# Shaping a minibinder against a glutathione S-transferase

The surface this binder covers on a Rhodobacterales glutathione S-transferase is built from helices and neighboring loops. It mixes aromatic and aliphatic side chains with several charged ones.

Target sequence: MPDTMLHGFSGSTYVRTARIILRRKGVDYDQNPVNVLEGEPRQPEHLERHPFGKVPVLDIDGHRLRETDAIVTYLEAAYDGPSAIPESAWDKARAQEIVSLIHGYGYDALIGVTFYHIKPDFIGNPSEEQHHETLDQAKKFMKLVGEIRNGDDWLAGAHCSMADYYLGPLVFYTNMTPHGSELLEAGGLTDWWERLSKDSDFAATEPDMG

Starting binder, 66 residues: GYDLENMSRAEIFSVLEKYADDGDDDSLEQFVKDLGEEYTDGILSKAILIFIQDKKVKELVKKYMN

Predicted complex (target, then binder):
Amino acid sequence: MPDTMLHGFSGSTYVRTARIILRRKGVDYDQNPVNVLEGEPRQPEHLERHPFGKVPVLDIDGHRLRETDAIVTYLEAAYDGPSAIPESAWDKARAQEIVSLIHGYGYDALIGVTFYHIKPDFIGNPSEEQHHETLDQAKKFMKLVGEIRNGDDWLAGAHCSMADYYLGPLVFYTNMTPHGSELLEAGGLTDWWERLSKDSDFAATEPDMG
Amino acid sequence: GYDLENMSRAEIFSVLEKYADDGDDDSLEQFVKDLGEEYTDGILSKAILIFIQDKKVKELVKKYMN
Repeated sequence: MPDTMLHGFSGSTYVRTARIILRRKGVDYDQNPVNVLEGEPRQPEHLERHPFGKVPVLDIDGHRLRETDAIVTYLEAAYDGPSAIPESAWDKARAQEIVSLIHGYGYDALIGVTFYHIKPDFIGNPSEEQHHETLDQAKKFMKLVGEIRNGDDWLAGAHCSMADYYLGPLVFYTNMTPHGSELLEAGGLTDWWERLSKDSDFAATEPDMG
Repeated sequence: GYDLENMSRAEIFSVLEKYADDGDDDSLEQFVKDLGEEYTDGILSKAILIFIQDKKVKELVKKYMN
């Protein structure tokens, strides 16, 4: 029986964030693919793990952690290895500001743009007008992220941090839509994306294509 | 045939899933070949491999959409 089990499908964005941090900390883990695309998080087996049917869930060190932020908090506190938490108070704050904006606004907007072009039934078959509204929200969010970045190499300063690892998985998918370059340009984030794409932990966690 | 230049990505995914669900292997293979000729930058193939779970679709995409 594995000591560490990550419940979540590698194609899920927050699951990729968790995989990045596990990798940076050198934590060996097994993965139980709870496939969001096939409705598996809503099945009784996974509702026992997470009553709201969400991924990721991490079983580690005899504990069960729900929510990506709690997983990151635990791994950063309990394990050695490169930290994804910025060192300065200001950069810590900017990183968390971006993560909070993702949770409150960015995730829904960016996922909405993605699924409109790939599996619109997954998000209730929005009209073209509703899609336009979602795209406008996505641009607003990306613009604000760009303002917070303020010309730094990474979203929260001189080093790649949790902010980059939360946003990157979402941008990976919006780049698969006709709006990819438009969204990056809204935040002035094209050079950022090129840089993140070369980050070894981000590259190594690209969703399994087969 | 299909007019690939005028198909949305959602329509492409729907056709792939329909052929896979129907077991229409010949139509599926030809459609994937046609996609490979039209879409060459790797973006659509990555999206298909991530978002479509059918093993045969994945095998054909790896074969014809590299």

The binder's first helix lies against target residues His117 to Pro120, while its third helix reaches target Leu37, Phe115, Ile118, Phe172, Tyr173, Met176 and the loop around Pro207. All structures and outcomes here are computed predictions, and none has been measured experimentally.

Each variant makes substitutions in the parent, meaning the best binder so far, and is compared with it. Substitutions are carried forward only where stated.

## 1. What does Lys58Val do?

Lys58, in binder helix 4, only grazes target Met209 and Gly210. With valine, predicted affinity is about the same. Val58 still brushes Gly210, and binder Gln53 stops resting against target Glu38, apparently at little cost.

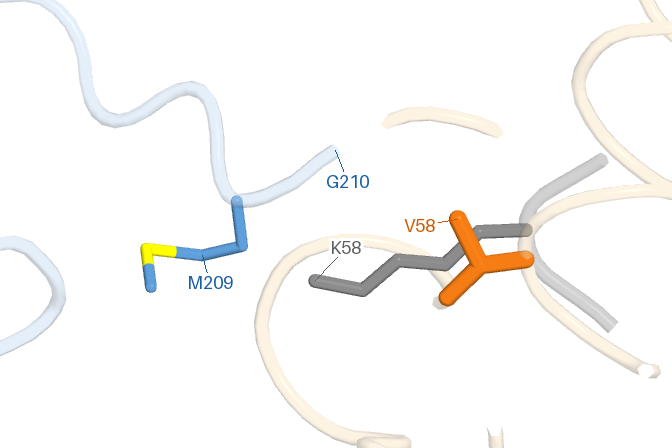
Lys58Val near target Met209 and Gly210, with the old side chain gray, the new one orange and target residues blue. Only one of the repeated predictions is pictured each time, with dashes for its possible hydrogen bonds; the text follows the consensus of the predictions, so the two can differ.

## 2. How does Arg9Met fare?

Arg9, in binder helix 1, hydrogen-bonds to the backbone of target Met176. The substitution is predicted to strengthen binding, and this variant becomes the parent. Met9 lies against target Ile118, while binder Lys46 gains packing with target Glu206. Nonpolar contact may be worth more here than a hydrogen bond that competes with water.

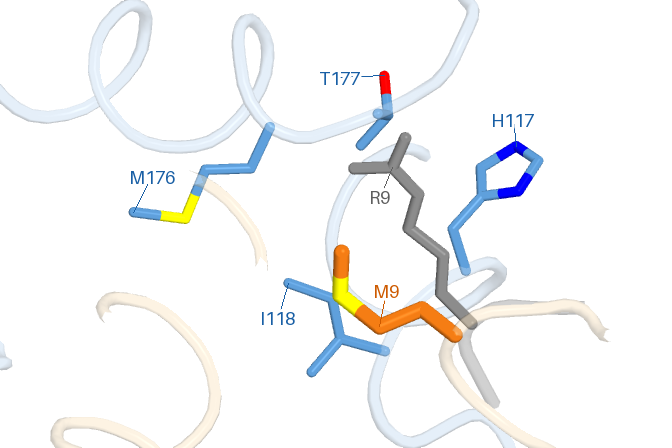
Arg9Met with target His117, Ile118 and Met176.

## 3. What follows from Phe13Val?

Phe13, also in binder helix 1, rests on target Ile118. The modelled interface improves, so valine is carried forward. Val13 hardly reaches Ile118, and binder Glu17 now sits near the like-charged target Asp121. These contacts do not explain the gain.

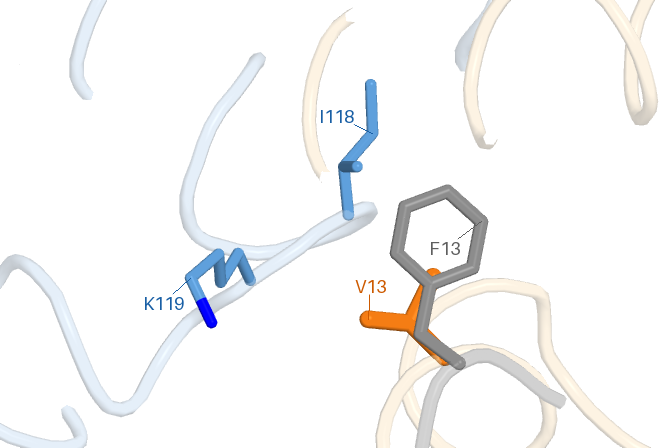
Phe13Val beside target Ile118 and Lys119.

## 4. What is the effect of Phe51Thr?

Phe51, in binder helix 3, nestles among target Leu37, Phe115, Ile118 and Tyr173. Predicted affinity falls sharply. The binder can no longer be placed with confidence, probably because small, polar threonine cannot fill the hydrophobic space the ring occupied.

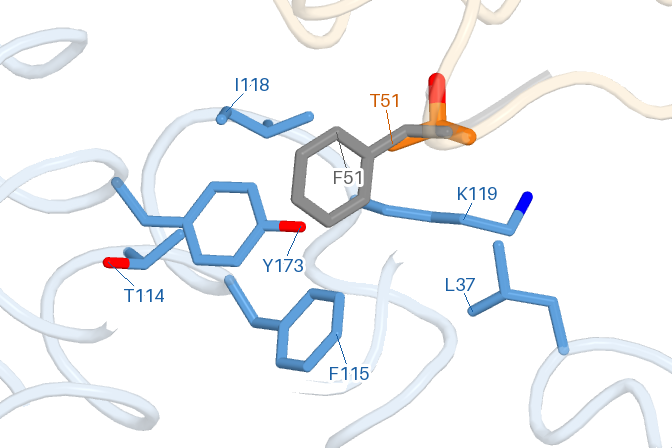
Phe51Thr among target Leu37, Phe115, Ile118 and Tyr173.

## 5. How does Phe51Glu compare with the parent?

Here glutamate replaces the same binder ring between target Leu37, Phe115, Ile118 and Tyr173. This is computed to be highly unfavorable, and no reliable binding arrangement emerges. Burying a charge would likely add to the cost of losing the aromatic packing.

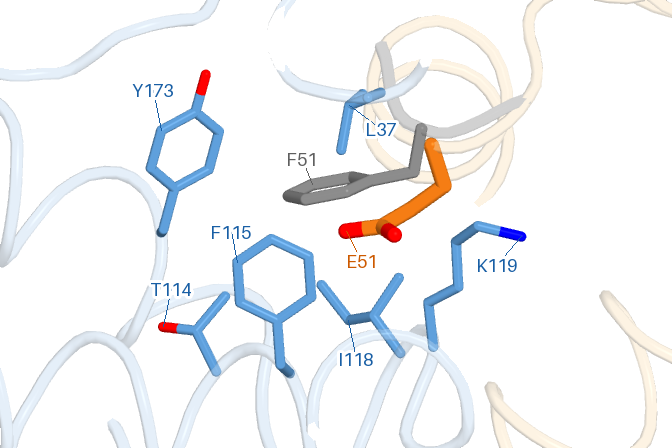
Phe51Glu laid onto the parent's pose, with target Leu37, Phe115, Ile118 and Tyr173.

## 6. What happens with Ala47Ser?

Ala47, in binder helix 3, lightly touches target Ile118 and Met176. The predicted effect is strongly negative, leaving the binder's position uncertain. Serine adds only a hydroxyl, but a tight, nonpolar gap may offer it neither room nor a hydrogen-bond partner.

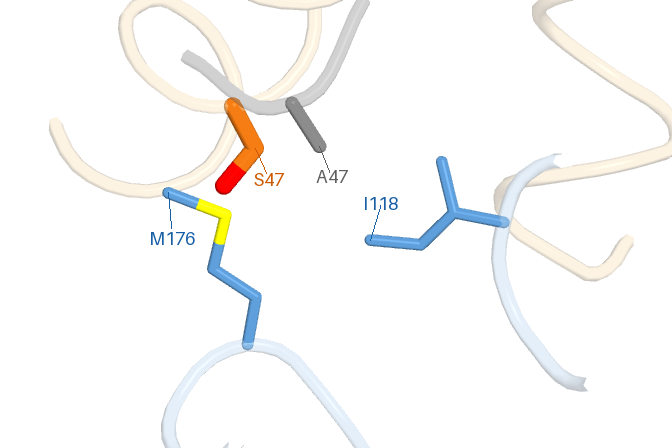
Ala47Ser beside target Ile118 and Met176.

## 7. What does Ala10Phe/Ala47Gly do?

Ala10, in binder helix 1, shares a backbone hydrogen bond with target His117 and leans on target Pro120; binder Ala47 skims target Ile118 and Met176. The modelled interface deteriorates severely, with no dependable placement. Phenylalanine could crowd the target, or glycine could loosen helix 3, but their effects cannot be separated.

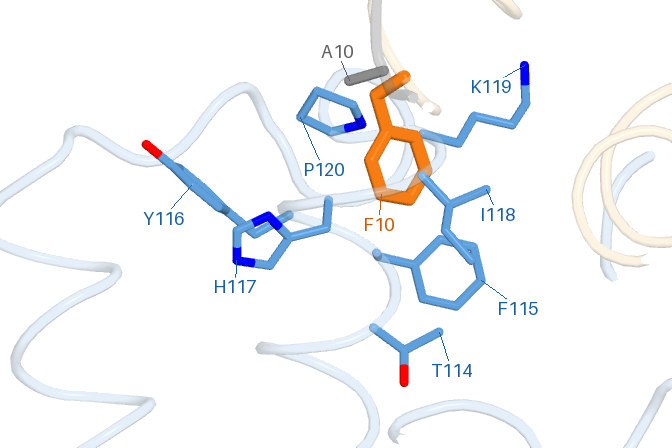
Ala10Phe laid onto the parent's pose, with target residues Thr114 to Pro120.

## 8. How does Ala10Gly fare?

This substitution removes the methyl group from binder Ala10, which meets target His117 and Pro120. It is predicted to weaken binding. The backbone hydrogen bond to His117 survives, but the Pro120 contact disappears, suggesting that the methyl provides useful packing. Glycine may also make the helix less stable.

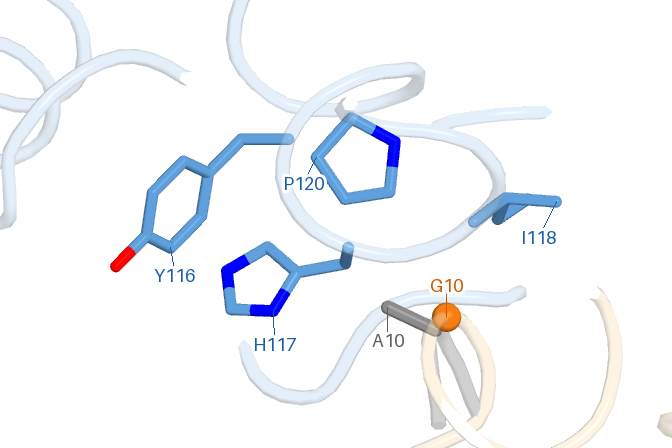
Ala10Gly near target His117 and Pro120.

## 9. What follows from Ile50Trp?

Ile50, in binder helix 3, sits against target Phe172, Tyr173, Pro207 and Met209. Predicted affinity falls steeply, and the bound arrangement becomes unclear. Tryptophan is hydrophobic too, but its rigid double ring is probably too large for this hollow.

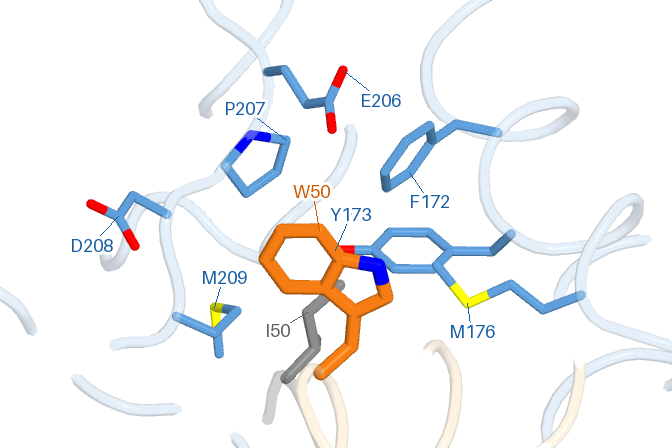
Ile50Trp among target Phe172, Tyr173, Pro207 and Met209.

## 10. What is the effect of Ala47Glu/Leu49Met?

In binder helix 3, Ala47 just reaches target Ile118 and Met176, and Leu49 lies on target Met209. The pair is computed to be very unfavorable and yields no trustworthy pose. A charge in the nonpolar gap at position 47 is a plausible cause, though neither substitution is tested alone.

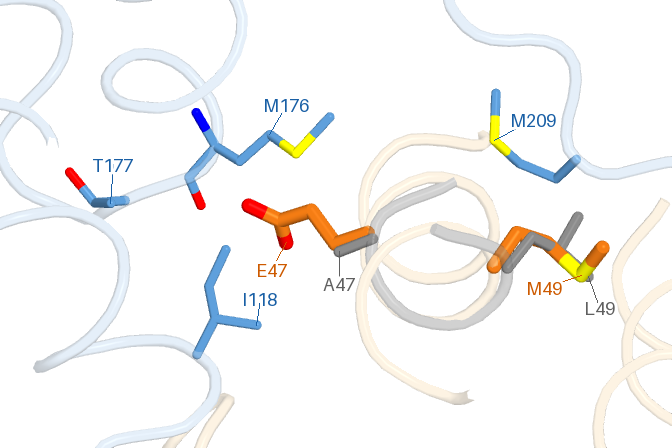
Ala47Glu/Leu49Met laid onto the parent's pose, with target Ile118, Met176 and Met209.

## 11. What happens with Asp22Glu?

Asp22, in binder helix 1, has no lasting contact with the target. The predicted effect is essentially neutral. Glu22 makes none either, so the same charge on a longer side chain seems to matter little.

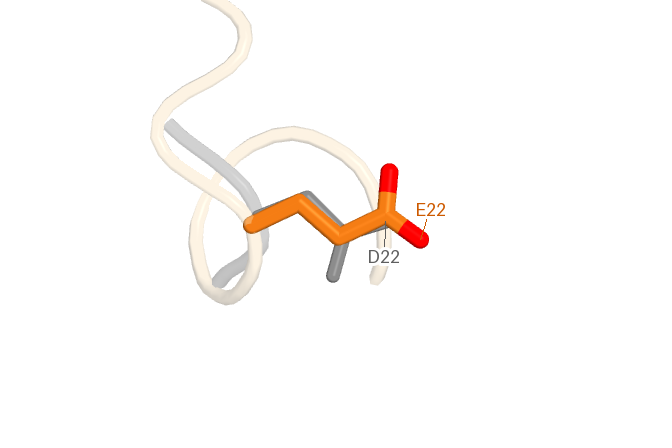
Asp22Glu, with no target residue close enough to draw.

## 12. How does Ala47Leu compare with the parent?

Leucine replaces binder Ala47, which only brushes target Ile118 and Met176. The variant is predicted to weaken binding greatly. Leu47 does pack against both residues, but binder Met9 loses its contact with Ile118, and binder Glu17 is no longer close to target Asp121. The added bulk may wedge helix 1 away, so a local gain in contact can disturb the wider fit.

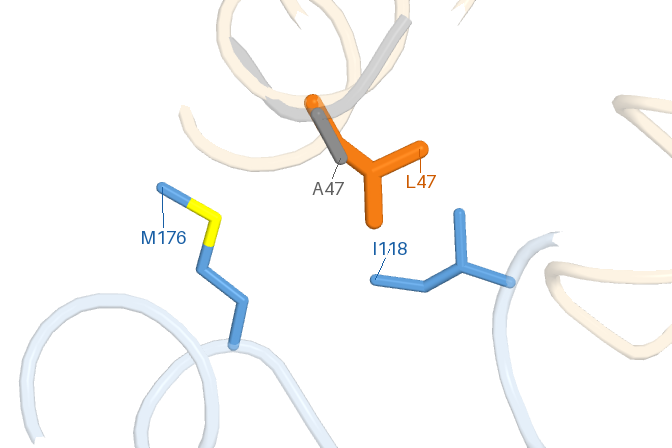
Ala47Leu beside target Ile118 and Met176.

## 13. What does Ile50Phe do?

Binder Ile50 contacts target Phe172, Tyr173, Pro207 and Met209. With phenylalanine, the modelled interface deteriorates markedly. The ring keeps those partners and adds target Met176, while binder Lys46 loses packing against target Phe172. As with tryptophan, shape appears to count for more than extra hydrophobic surface.

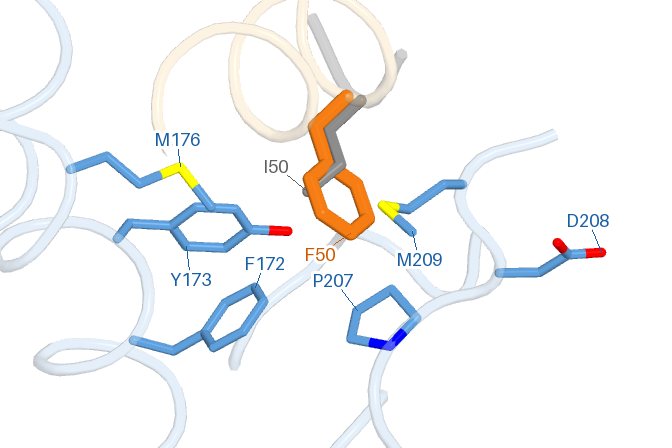
Ile50Phe among target Phe172, Tyr173, Met176, Pro207 and Met209.

## 14. What is the effect of Glu38Val/Leu49Lys?

The binder's own Glu38, in helix 2, makes no persistent target contact, while its Leu49 rests on target Met209. Predicted affinity rises, and both substitutions pass into the parent. Val38 also lacks a steady contact, and Lys49 only grazes Met209. The contacts offer no clear explanation, and neither substitution can be credited alone.

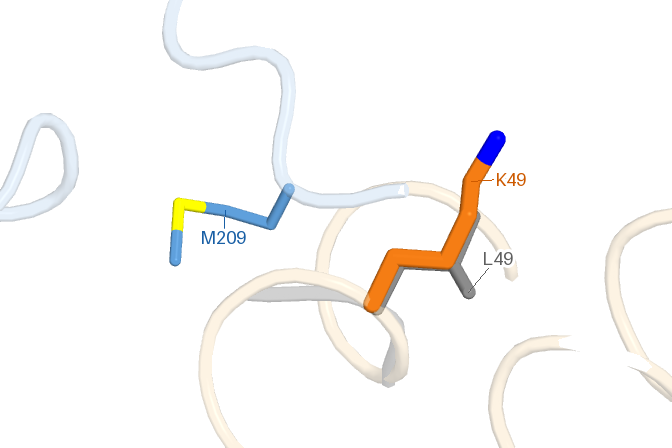
Leu49Lys beside target Met209.

## 15. How does Lys46Phe fare?

Lys46, in binder helix 3, forms a salt bridge with target Glu206. The predicted effect is large and negative, and the binder has no well-defined placement. Phenylalanine cannot pair with the carboxylate, and its bulk may also crowd the site.

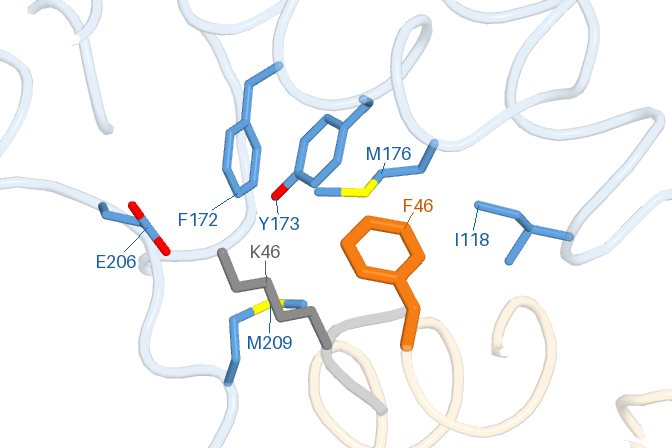
Lys46Phe with target Phe172, Met176 and Glu206.

## 16. What follows from Met9Leu?

Met9, in binder helix 1, leans on target Ile118. Leucine is computed to be unfavorable. It keeps that contact, so the cause is not evident, although methionine's longer, flexible chain may fit the nonpolar surface more closely.

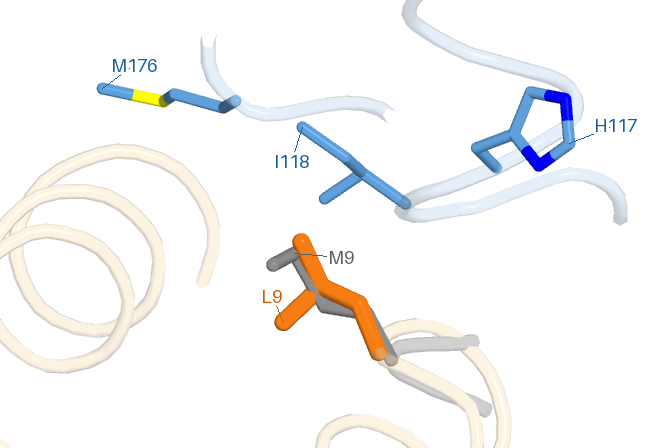
Met9Leu with target His117, Ile118 and Met176.

## 17. What happens with Ile43Glu?

Ile43, in binder helix 3, lies against target Met176. Predicted affinity falls. Glu43 makes no stable target contact, although binder Phe51 gains one with target Thr114. A carboxylate is probably a poor partner for the nonpolar methionine side chain.

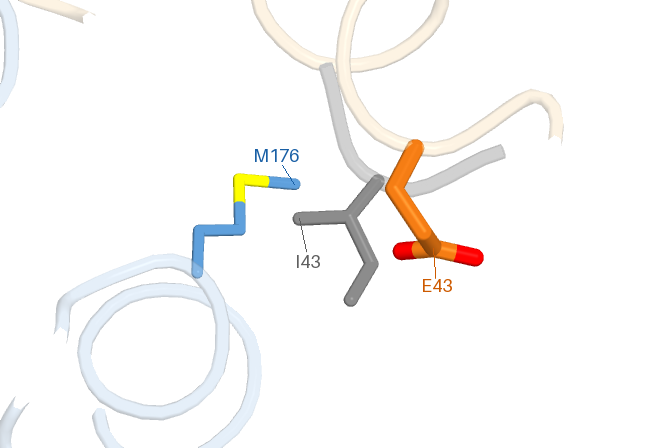
Ile43Glu near target Met176.

## 18. How does Glu17Tyr/Ala47Tyr compare with the parent?

Glu17, in binder helix 1, forms a salt bridge with target Lys119 and lies near target Asp121; binder Ala47 lightly meets target Ile118 and Met176. The pair is predicted to weaken binding drastically, and no convincing complex results. Crowding at position 47 would agree with the leucine result, but losing the salt bridge may contribute too.

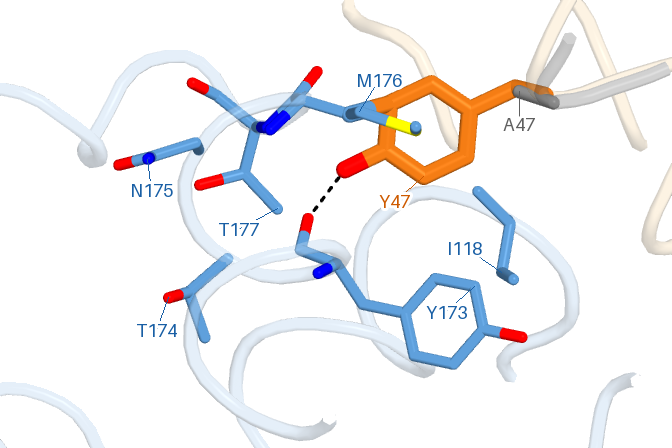
Ala47Tyr with target Ile118, Tyr173 and Met176.

## The best design and what this target wants

The best design is variant 14, which carries Arg9Met/Phe13Val/Glu38Val/Leu49Lys. Its predicted binding is far stronger than that of the starting binder, and its interface is modelled with confidence.

Final sequence: GYDLENMSMAEIVSVLEKYADDGDDDSLEQFVKDLGEVYTDGILSKAIKIFIQDKKVKELVKKYMN

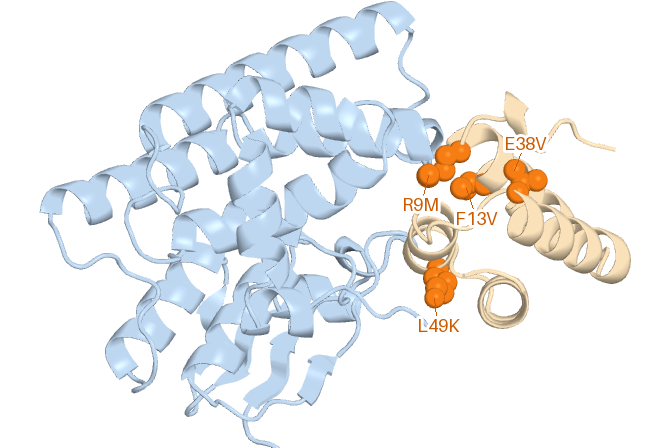
The final complex, with the target pale blue, the binder pale orange and side chains that differ from the start as orange spheres.

The predictions favor a closely fitted hydrophobic face on binder helix 3. Phe51 supplies an aromatic ring for target Leu37, Phe115, Ile118 and Tyr173. Ile50 offers a branched aliphatic chain to target Phe172, Tyr173, Pro207 and Met209, and Ile43 covers target Met176. Position 47 does best as alanine, despite its slight contacts.

On binder helix 1, they favor flexible, nonpolar Met9 against target Ile118, Ala10 against target His117 and Pro120, and valine over phenylalanine at position 13. Polar links complete the modelled interface: binder Lys46 and Glu17 pair with target Glu206 and Lys119, while binder Gln53 and Lys58 hydrogen-bond to target Asn35 and the Met209 backbone, respectively. Of these, Lys46 has the clearest support from a single substitution.

The predictions argue against threonine or glutamate at binder position 51, aromatic rings at 46 or 50, added bulk or polarity at 47, a negative charge at 43 and glycine at 10.